The surface this nanobody covered on its target, an IreB family regulatory phosphoprotein from an unclassified Lachnospiraceae bacterium, was a mix of helix and loop. It offered a small greasy patch of leucine, isoleucine and methionine among many charged side chains. None of the binders here was made or tested, and their structures and binding effects are all predictions.

The target sequence: MASIDQTQFFKVEQERPLSASEILEIVYRANVEKGYDAVNQITGYLVSDDPTYITSHNDARKMVRRIERDEIIEELLLSYAKVKGWN

The starting nanobody: QVQLVQSGGGLVQAGGSLRLSCAASVRLSSLILMGWYRQAPGKQRELVADILSSGSINYADSGKGRFTISRDNAKNTVYLQMNRLKPEDTAVYYCHALLYDPDDPDAWGQGTQVTVSS

A model of the two together, with the target as the first chain:
């Protein structure tokens, strides 16, 4: 296969990769379902790197292990720039 | 451990329809997503469709417009309605679930044969 790869991780099963948008959607909804201000909680996580800002409801806190904070911030900024027409 | 039990499938003429079912041993809200893959002989397993716990749906191009994924949360079951079937849809179809903990292995159904005769 091309290049890499069969590789050091020994993965034998295909996994469906999650996008930053999908992860955010799941985390946001879990916070809302638990009665939190989802924007406030996600912001707290992004600023502090403390995953306890994210509710454990529906294991949403574990979702942040699947993505880096800078990838989340990048997704948010790109989406905002698009809405504002900066491009 | 999450168990996925599939039903449906079988032999059908081209142009026909089948509905596949997959029942999970847990509430669907406790899974990131459920969906369907298929594997034809000599080919790699490919995504057909999935549905996130939020309700958002993805379809692969091969079945788009002909296949519909849906769920019944009360029955912990996901369905794939396949219409206007073609011989190239012949494959083993696998139900799949992605769990929240990335250290937990994905769940897979046992597979069901779908054979579409010309």
């Amino acid at each position: 296969m091309a290049s890499i790869d069969q590789t050091q991780f020994f993965k034998v099963e295909q996994e469906r990769p999650l996008s930053a948008s999908e992860i955010l959607e799941i985390v946001y909804r879990a916070n809302v379902e638990k009665g939190y201000d989802a924007v406030n909680q996600i912001t707290g996580y992004l600023v502090s790197d403390d995953p306890t800002y994210i509710t454990s409801h529906n294991d949403a806190r574990k979702m942040v292990r699947r993505i880096e904070r800078d990838e989340i911030i990048e997704e948010l900024l790109l989406s905002y720039a698009k809405v504002k027409g900066w491009n | 451990q999450v168990q996925l039990v599939q039903s449906g499938g079988g032999l059908v003429q081209a142009g026909g329809s089948l509905r596949l079912s997959c029942a999970a041993s847990v509430r669907l809200s406790s899974l990131i997503l459920m969906g369907w893959y298929r594997q034809a002989p000599g080919k790699q397993r490919e995504l057909v469709a999935d549905i996130l716990s939020s309700g958002s749906i993805n379809y692969a191009d091969s079945g788009k417009g002909r296949f519909t994924i849906s769920r019944d949360n009360a029955k912990n079951t996901v369905y794939l309605q396949m219409n206007r079937l073609k011989p190239e849809d012949t494959a083993v179809y696998y139900c799949h679930a992605l769990l929240y903990d990335p250290d937990d292995p994905d769940a897979w159904g046992q597979g069901t044969q779908v054979t579409v005769s010309s």

Numbering runs sequentially along each chain, with no antibody scheme. Every swap was made in the nanobody, on the best design so far, which I'll call the parent sequence.

The first mutant was Y100P, in CDR3. The tyrosine lay against target I26, N58, D59 and M63, and its backbone hydrogen-bonded to target R66. In silico, affinity declined relative to the parent sequence. No reliable binding mode emerged, so any explanation is a guess, but this version of the nanobody may have depended on the ring's broad contact.

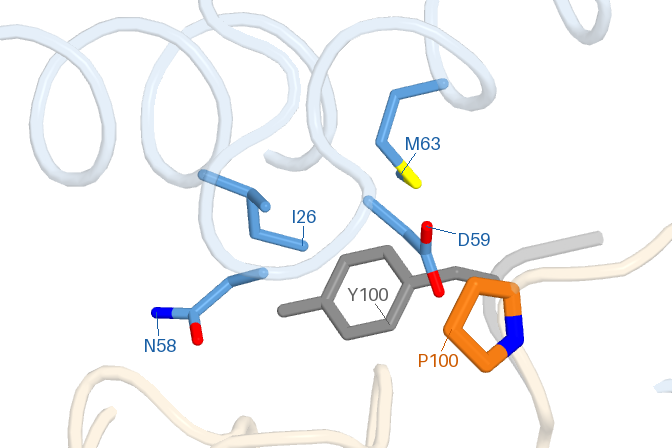
Y100P laid onto the parent's pose near target I26, N58, D59 and M63, with the old side chain gray, the new one orange and target residues blue. Only one of the repeated predictions is pictured each time, with dashes for its possible hydrogen bonds; the discussion ignores those that don't recur across predictions.

Next came S54R/L98M. In CDR2, S54 touched and hydrogen-bonded to target E25 and R29, while L98 in CDR3 rested on target L18 and R66. The pair was predicted to reduce affinity, and its placement was uncertain. An arginine beside target R29 could bring crowding and repulsion, though either swap might have been responsible.

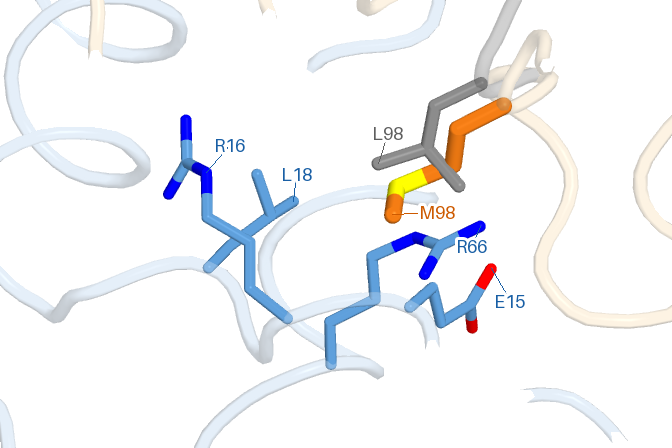
L98M with target E15, R16, L18 and R66.

L52Y put an aromatic ring in place of a CDR2 leucine that leaned on target E22. The computed verdict was unfavorable. There was no trustworthy structure to inspect, but tyrosine may have been too bulky for the spot.

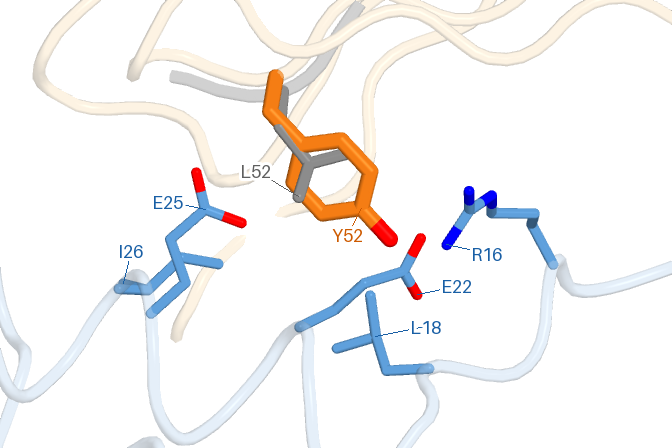
L52Y laid onto the parent's pose, with target R16, L18, E22, E25 and I26.

D50T replaced the CDR2 aspartate that sat against target R16 in a salt bridge. Modelled affinity fell below the parent's. The complex was left unresolved, but a neutral threonine cannot form a salt bridge, which was the likely cost.

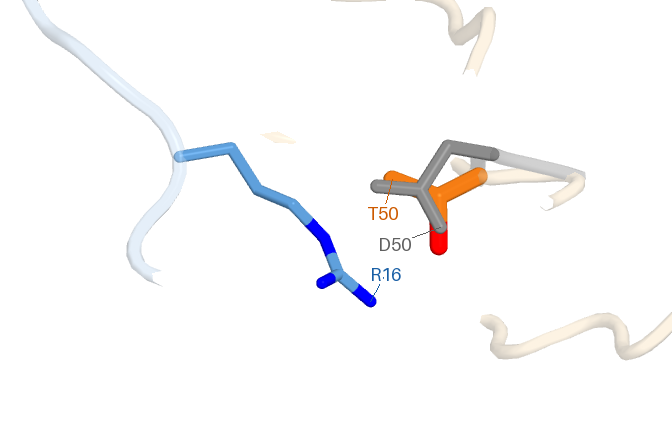
D50T laid onto the parent's pose beside target R16.

D101G/P102V changed two CDR3 neighbors. D101 formed salt bridges with target K62 and R65, and P102 nestled against target R65 and R66. Together the swaps lowered predicted affinity and gave no dependable pose. Lost charge pairing, a floppier loop or both could account for that.

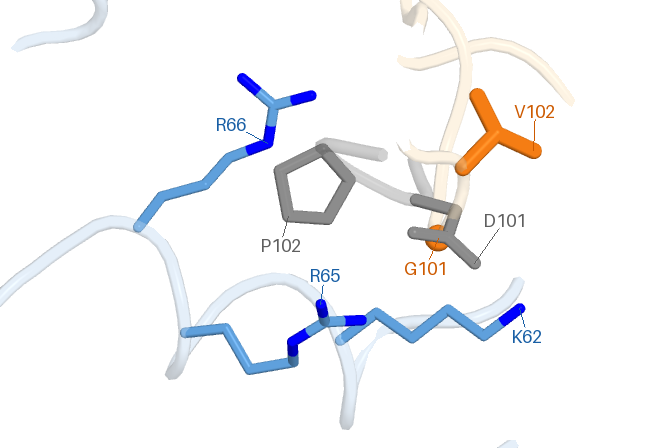
D101G/P102V laid onto the parent's pose, with target K62, R65 and R66.

N58L altered the nanobody's own N58, a CDR2 residue that only grazed target R16 and E22. For binding, the prediction was unfavorable. The mutant could not be placed with confidence, and such faint original contacts do little to explain why.

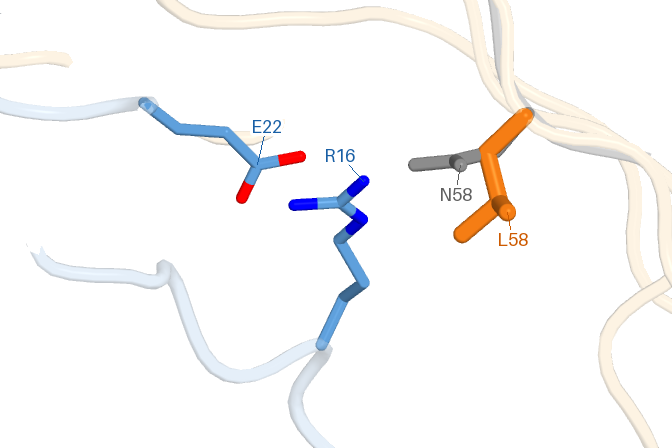
Nanobody N58L laid onto the parent's pose, with target R16 and E22.

S54W/S56H put rings on the two CDR2 serines that hydrogen-bonded to target E25. In silico, this mutant bound less well than the parent sequence. Its geometry was uncertain, but large rings would plausibly struggle to approach the glutamate as small hydroxyls had.

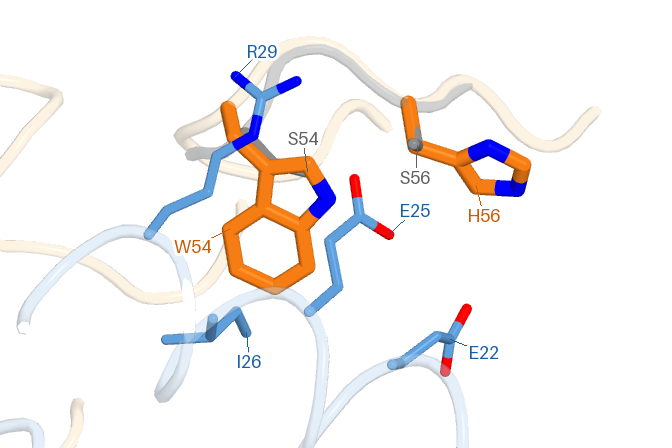
S54W/S56H laid onto the parent's pose, with target E22, E25, I26 and R29.

I32P/S56D changed a CDR1 isoleucine that contacted target L18, M63 and R66, along with one of the serines bonded to target E25. The combination was predicted to weaken binding, and no clear pose came out. Proline may have distorted CDR1, or the aspartate may have been repelled by that glutamate.

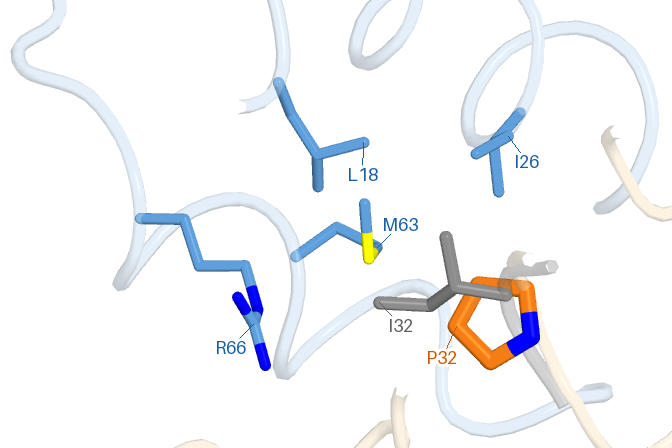
I32P laid onto the parent's pose, with target L18, I26, M63 and R66.

I32A cut the same isoleucine, with its reach to target L18, M63 and R66, down to a methyl group. The computed effect was favorable, and this mutant became the parent sequence. Alanine kept only the contact with target M63, and nanobody D50 fitted less closely against target R16. Fewer contacts don't explain a gain, though the isoleucine may have been a tight fit.

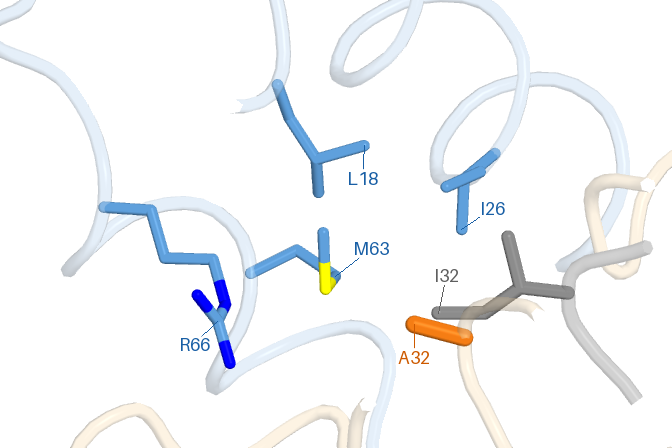
I32A with target L18, I26, M63 and R66.

A32V/D106N enlarged that alanine beside target M63 and neutralized a CDR3 aspartate that skimmed target E15. Predicted affinity dropped far below the new parent's, with no credible pose. A branched side chain might have brought back crowding at position 32, but its effect can't be separated from that of D106N.

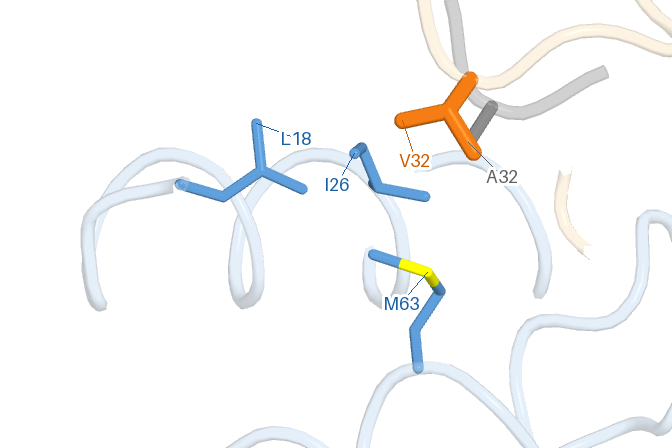
A32V with target L18, I26 and M63.

S56A removed the hydroxyl that this CDR2 serine offered to target E25. The swap reduced modelled affinity. Alanine hardly reached the glutamate, so the missing hydrogen bond was the likeliest cause. Elsewhere, nanobody D50 settled back against target R16, while target E15 lost its packing with nanobody W108 and had the like charge of nanobody D106 close by.

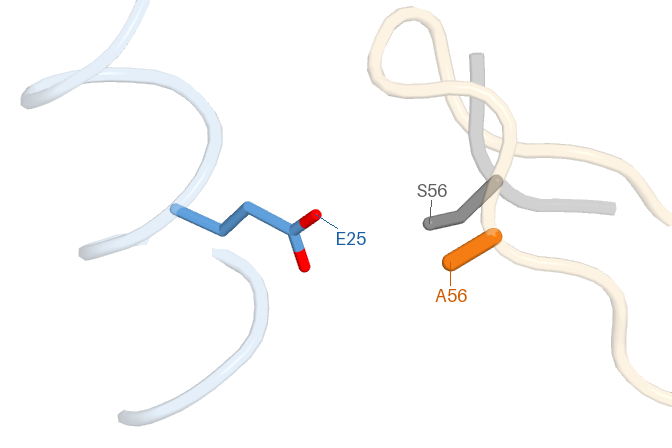
S56A beside target E25.

Y100P/D106A made two changes in CDR3. In this parent, Y100 covered target I26, N58, D59, A60 and M63, and D106 just brushed target E15. The prediction was strongly favorable, and both swaps joined I32A in the parent sequence.

Proline kept the contacts with target D59 and M63 and the backbone hydrogen bond to target R66. Other nanobody residues gained partners: Y37 hydrogen-bonded to the backbone of target R16, H96 did so to target E15, and L52 reached target I26. Perhaps a compact residue at 100 and one less acid near target E15 let the whole nanobody settle closer. Y100P alone had been predicted to hurt the starting design, so its effect seems to have depended on I32A, D106A or both.

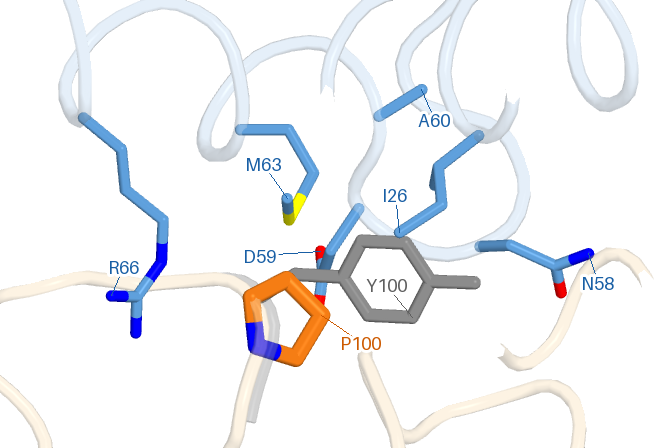
Y100P with target I26, N58, D59, A60, M63 and R66.

P100F put an aromatic ring where proline met target D59 and M63. In silico, affinity declined from the parent's. Phenylalanine kept those contacts and the backbone bond to target R66 and added target I26 and N58, while nanobody P102 picked up target K62. The extra contacts don't explain the loss, but proline's rigidity may have been worth more in this background.

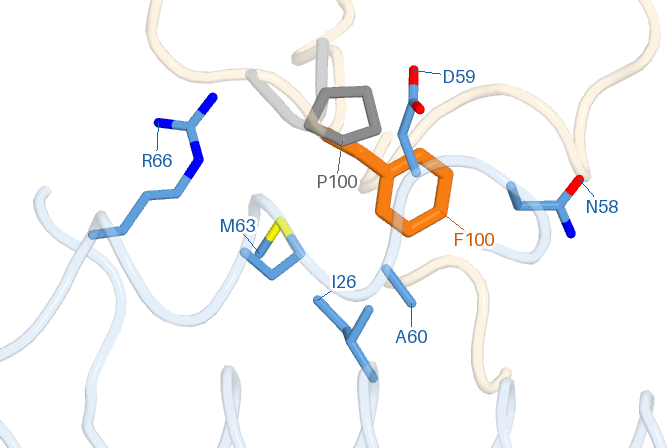
P100F with target I26, N58, D59, A60, M63 and R66.

L52F/D101F replaced the leucine lying on target E22 and I26 and the aspartate paired with target K62 and R65. The swaps sharply reduced predicted affinity. The nanobody was modelled in a different pose, with its F52 on target Y36 and D37 and its F101 on target T52 and Y53. Extra bulk at 52, lost salt bridges at 101 or both probably spoiled the original fit.

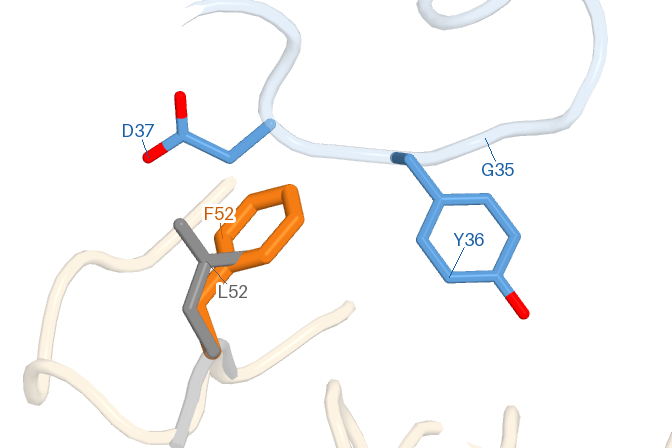
L52F with the old binder laid onto the new pose, near target G35, Y36 and D37.

A32Y placed a large ring at the CDR1 position touching target M63. The computed result was strongly unfavorable. No pose could be trusted, but the outcome fitted the idea that this position had little room.

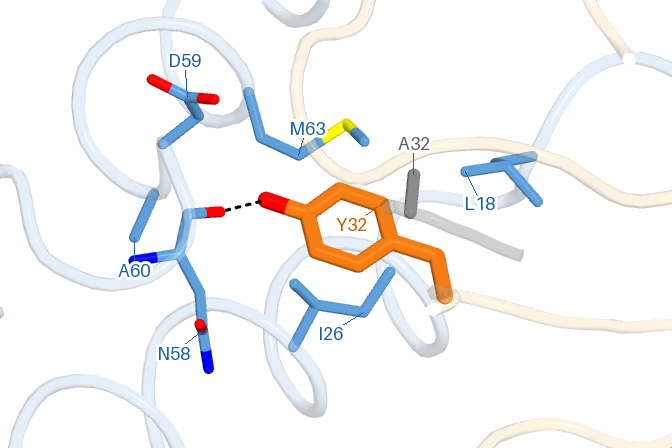
A32Y with target L18, I26, N58, D59, A60 and M63.

P100D exchanged the proline on target D59 and M63 for an acid. Modelled affinity fell far short of the parent's, and the binding mode was unclear. A negative charge would likely sit badly between an aspartate and a greasy methionine, and the loop also lost proline's constraint.

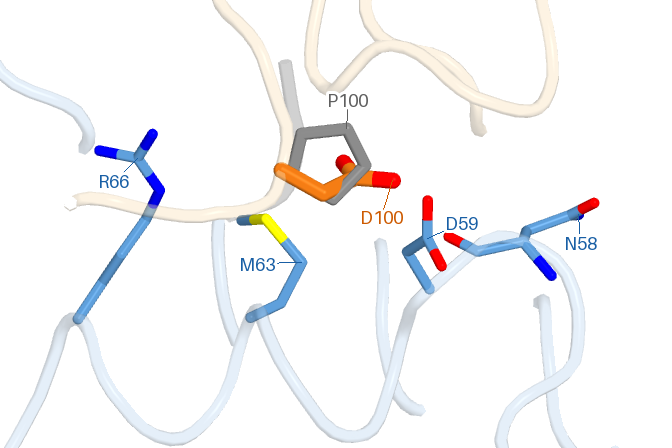
P100D with target N58, D59, M63 and R66.

S29N lengthened a CDR1 serine that made only glancing contact with target N58. The swap was predicted to enhance affinity and was carried into the parent sequence. Asparagine hydrogen-bonded to target E33, and nanobody R27 gained a hydrogen bond to target N58. These polar links probably anchored CDR1 more firmly.

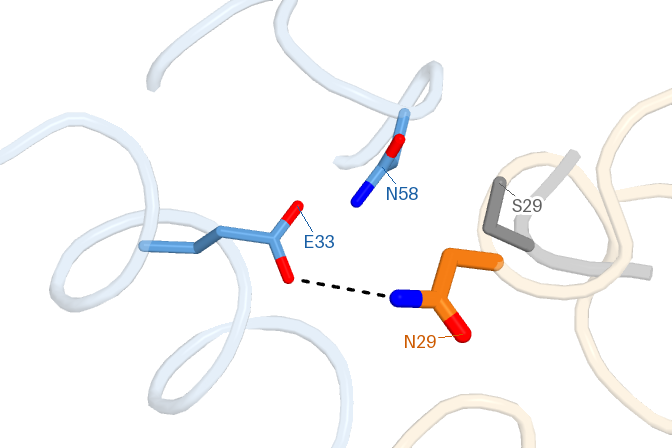
S29N with target E33 and N58.

M34V changed a CDR1 methionine that had no consistent contact with the target. The prediction showed essentially no effect, and the parent sequence kept its methionine. Valine made no steady contact either, which may be why it mattered little, although nanobody S54 eased away from target I26 and nanobody L98 from target R66.

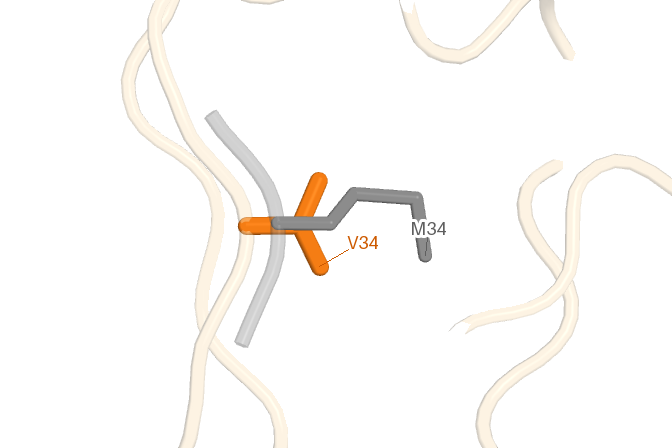
M34V, with no target residue close enough to be drawn.

The best design overall was S29N/I32A/Y100P/D106A. It had a confidently modelled interface and was predicted to bind far better than the starting nanobody.

Its sequence: QVQLVQSGGGLVQAGGSLRLSCAASVRLNSLALMGWYRQAPGKQRELVADILSSGSINYADSGKGRFTISRDNAKNTVYLQMNRLKPEDTAVYYCHALLPDPDDPAAWGQGTQVTVSS

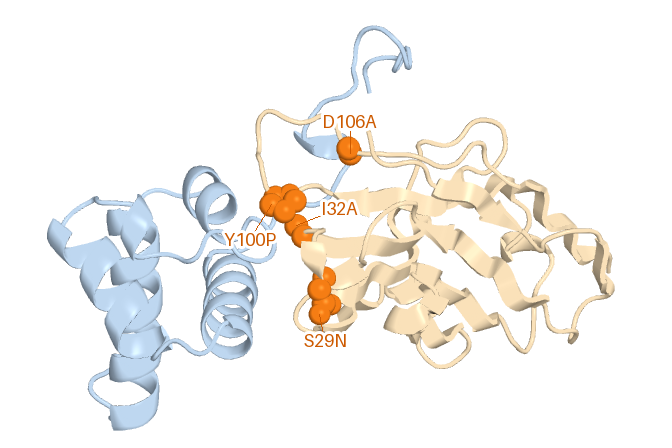
The whole final complex, with the target pale blue, the nanobody pale orange and the side chains that differ from the start as orange spheres.

For this target, the predictions favor a binder that answers charged side chains with well-placed partners. That means acids at binder positions 50, facing target R16, and 101 and 103, near target K62 and R65. It also means small hydrogen-bond donors at 54 and 56 for target E25, and an asparagine at 29 for target E33.

Over the greasy patch of target L18, I26 and M63, they favor modest nonpolar side chains on the binder: alanine at 32, leucines at 52 and 98, and proline at 100, with the CDR3 backbone hydrogen-bonded to target R66. That proline was favored only alongside alanines at 32 and 106, the latter near target E15.

The things to avoid, by these predictions, are bulk at binder positions 32 and 52, probably also at 54 and 56, an acid at 100, and the loss of the polar partners for target R16 and E25.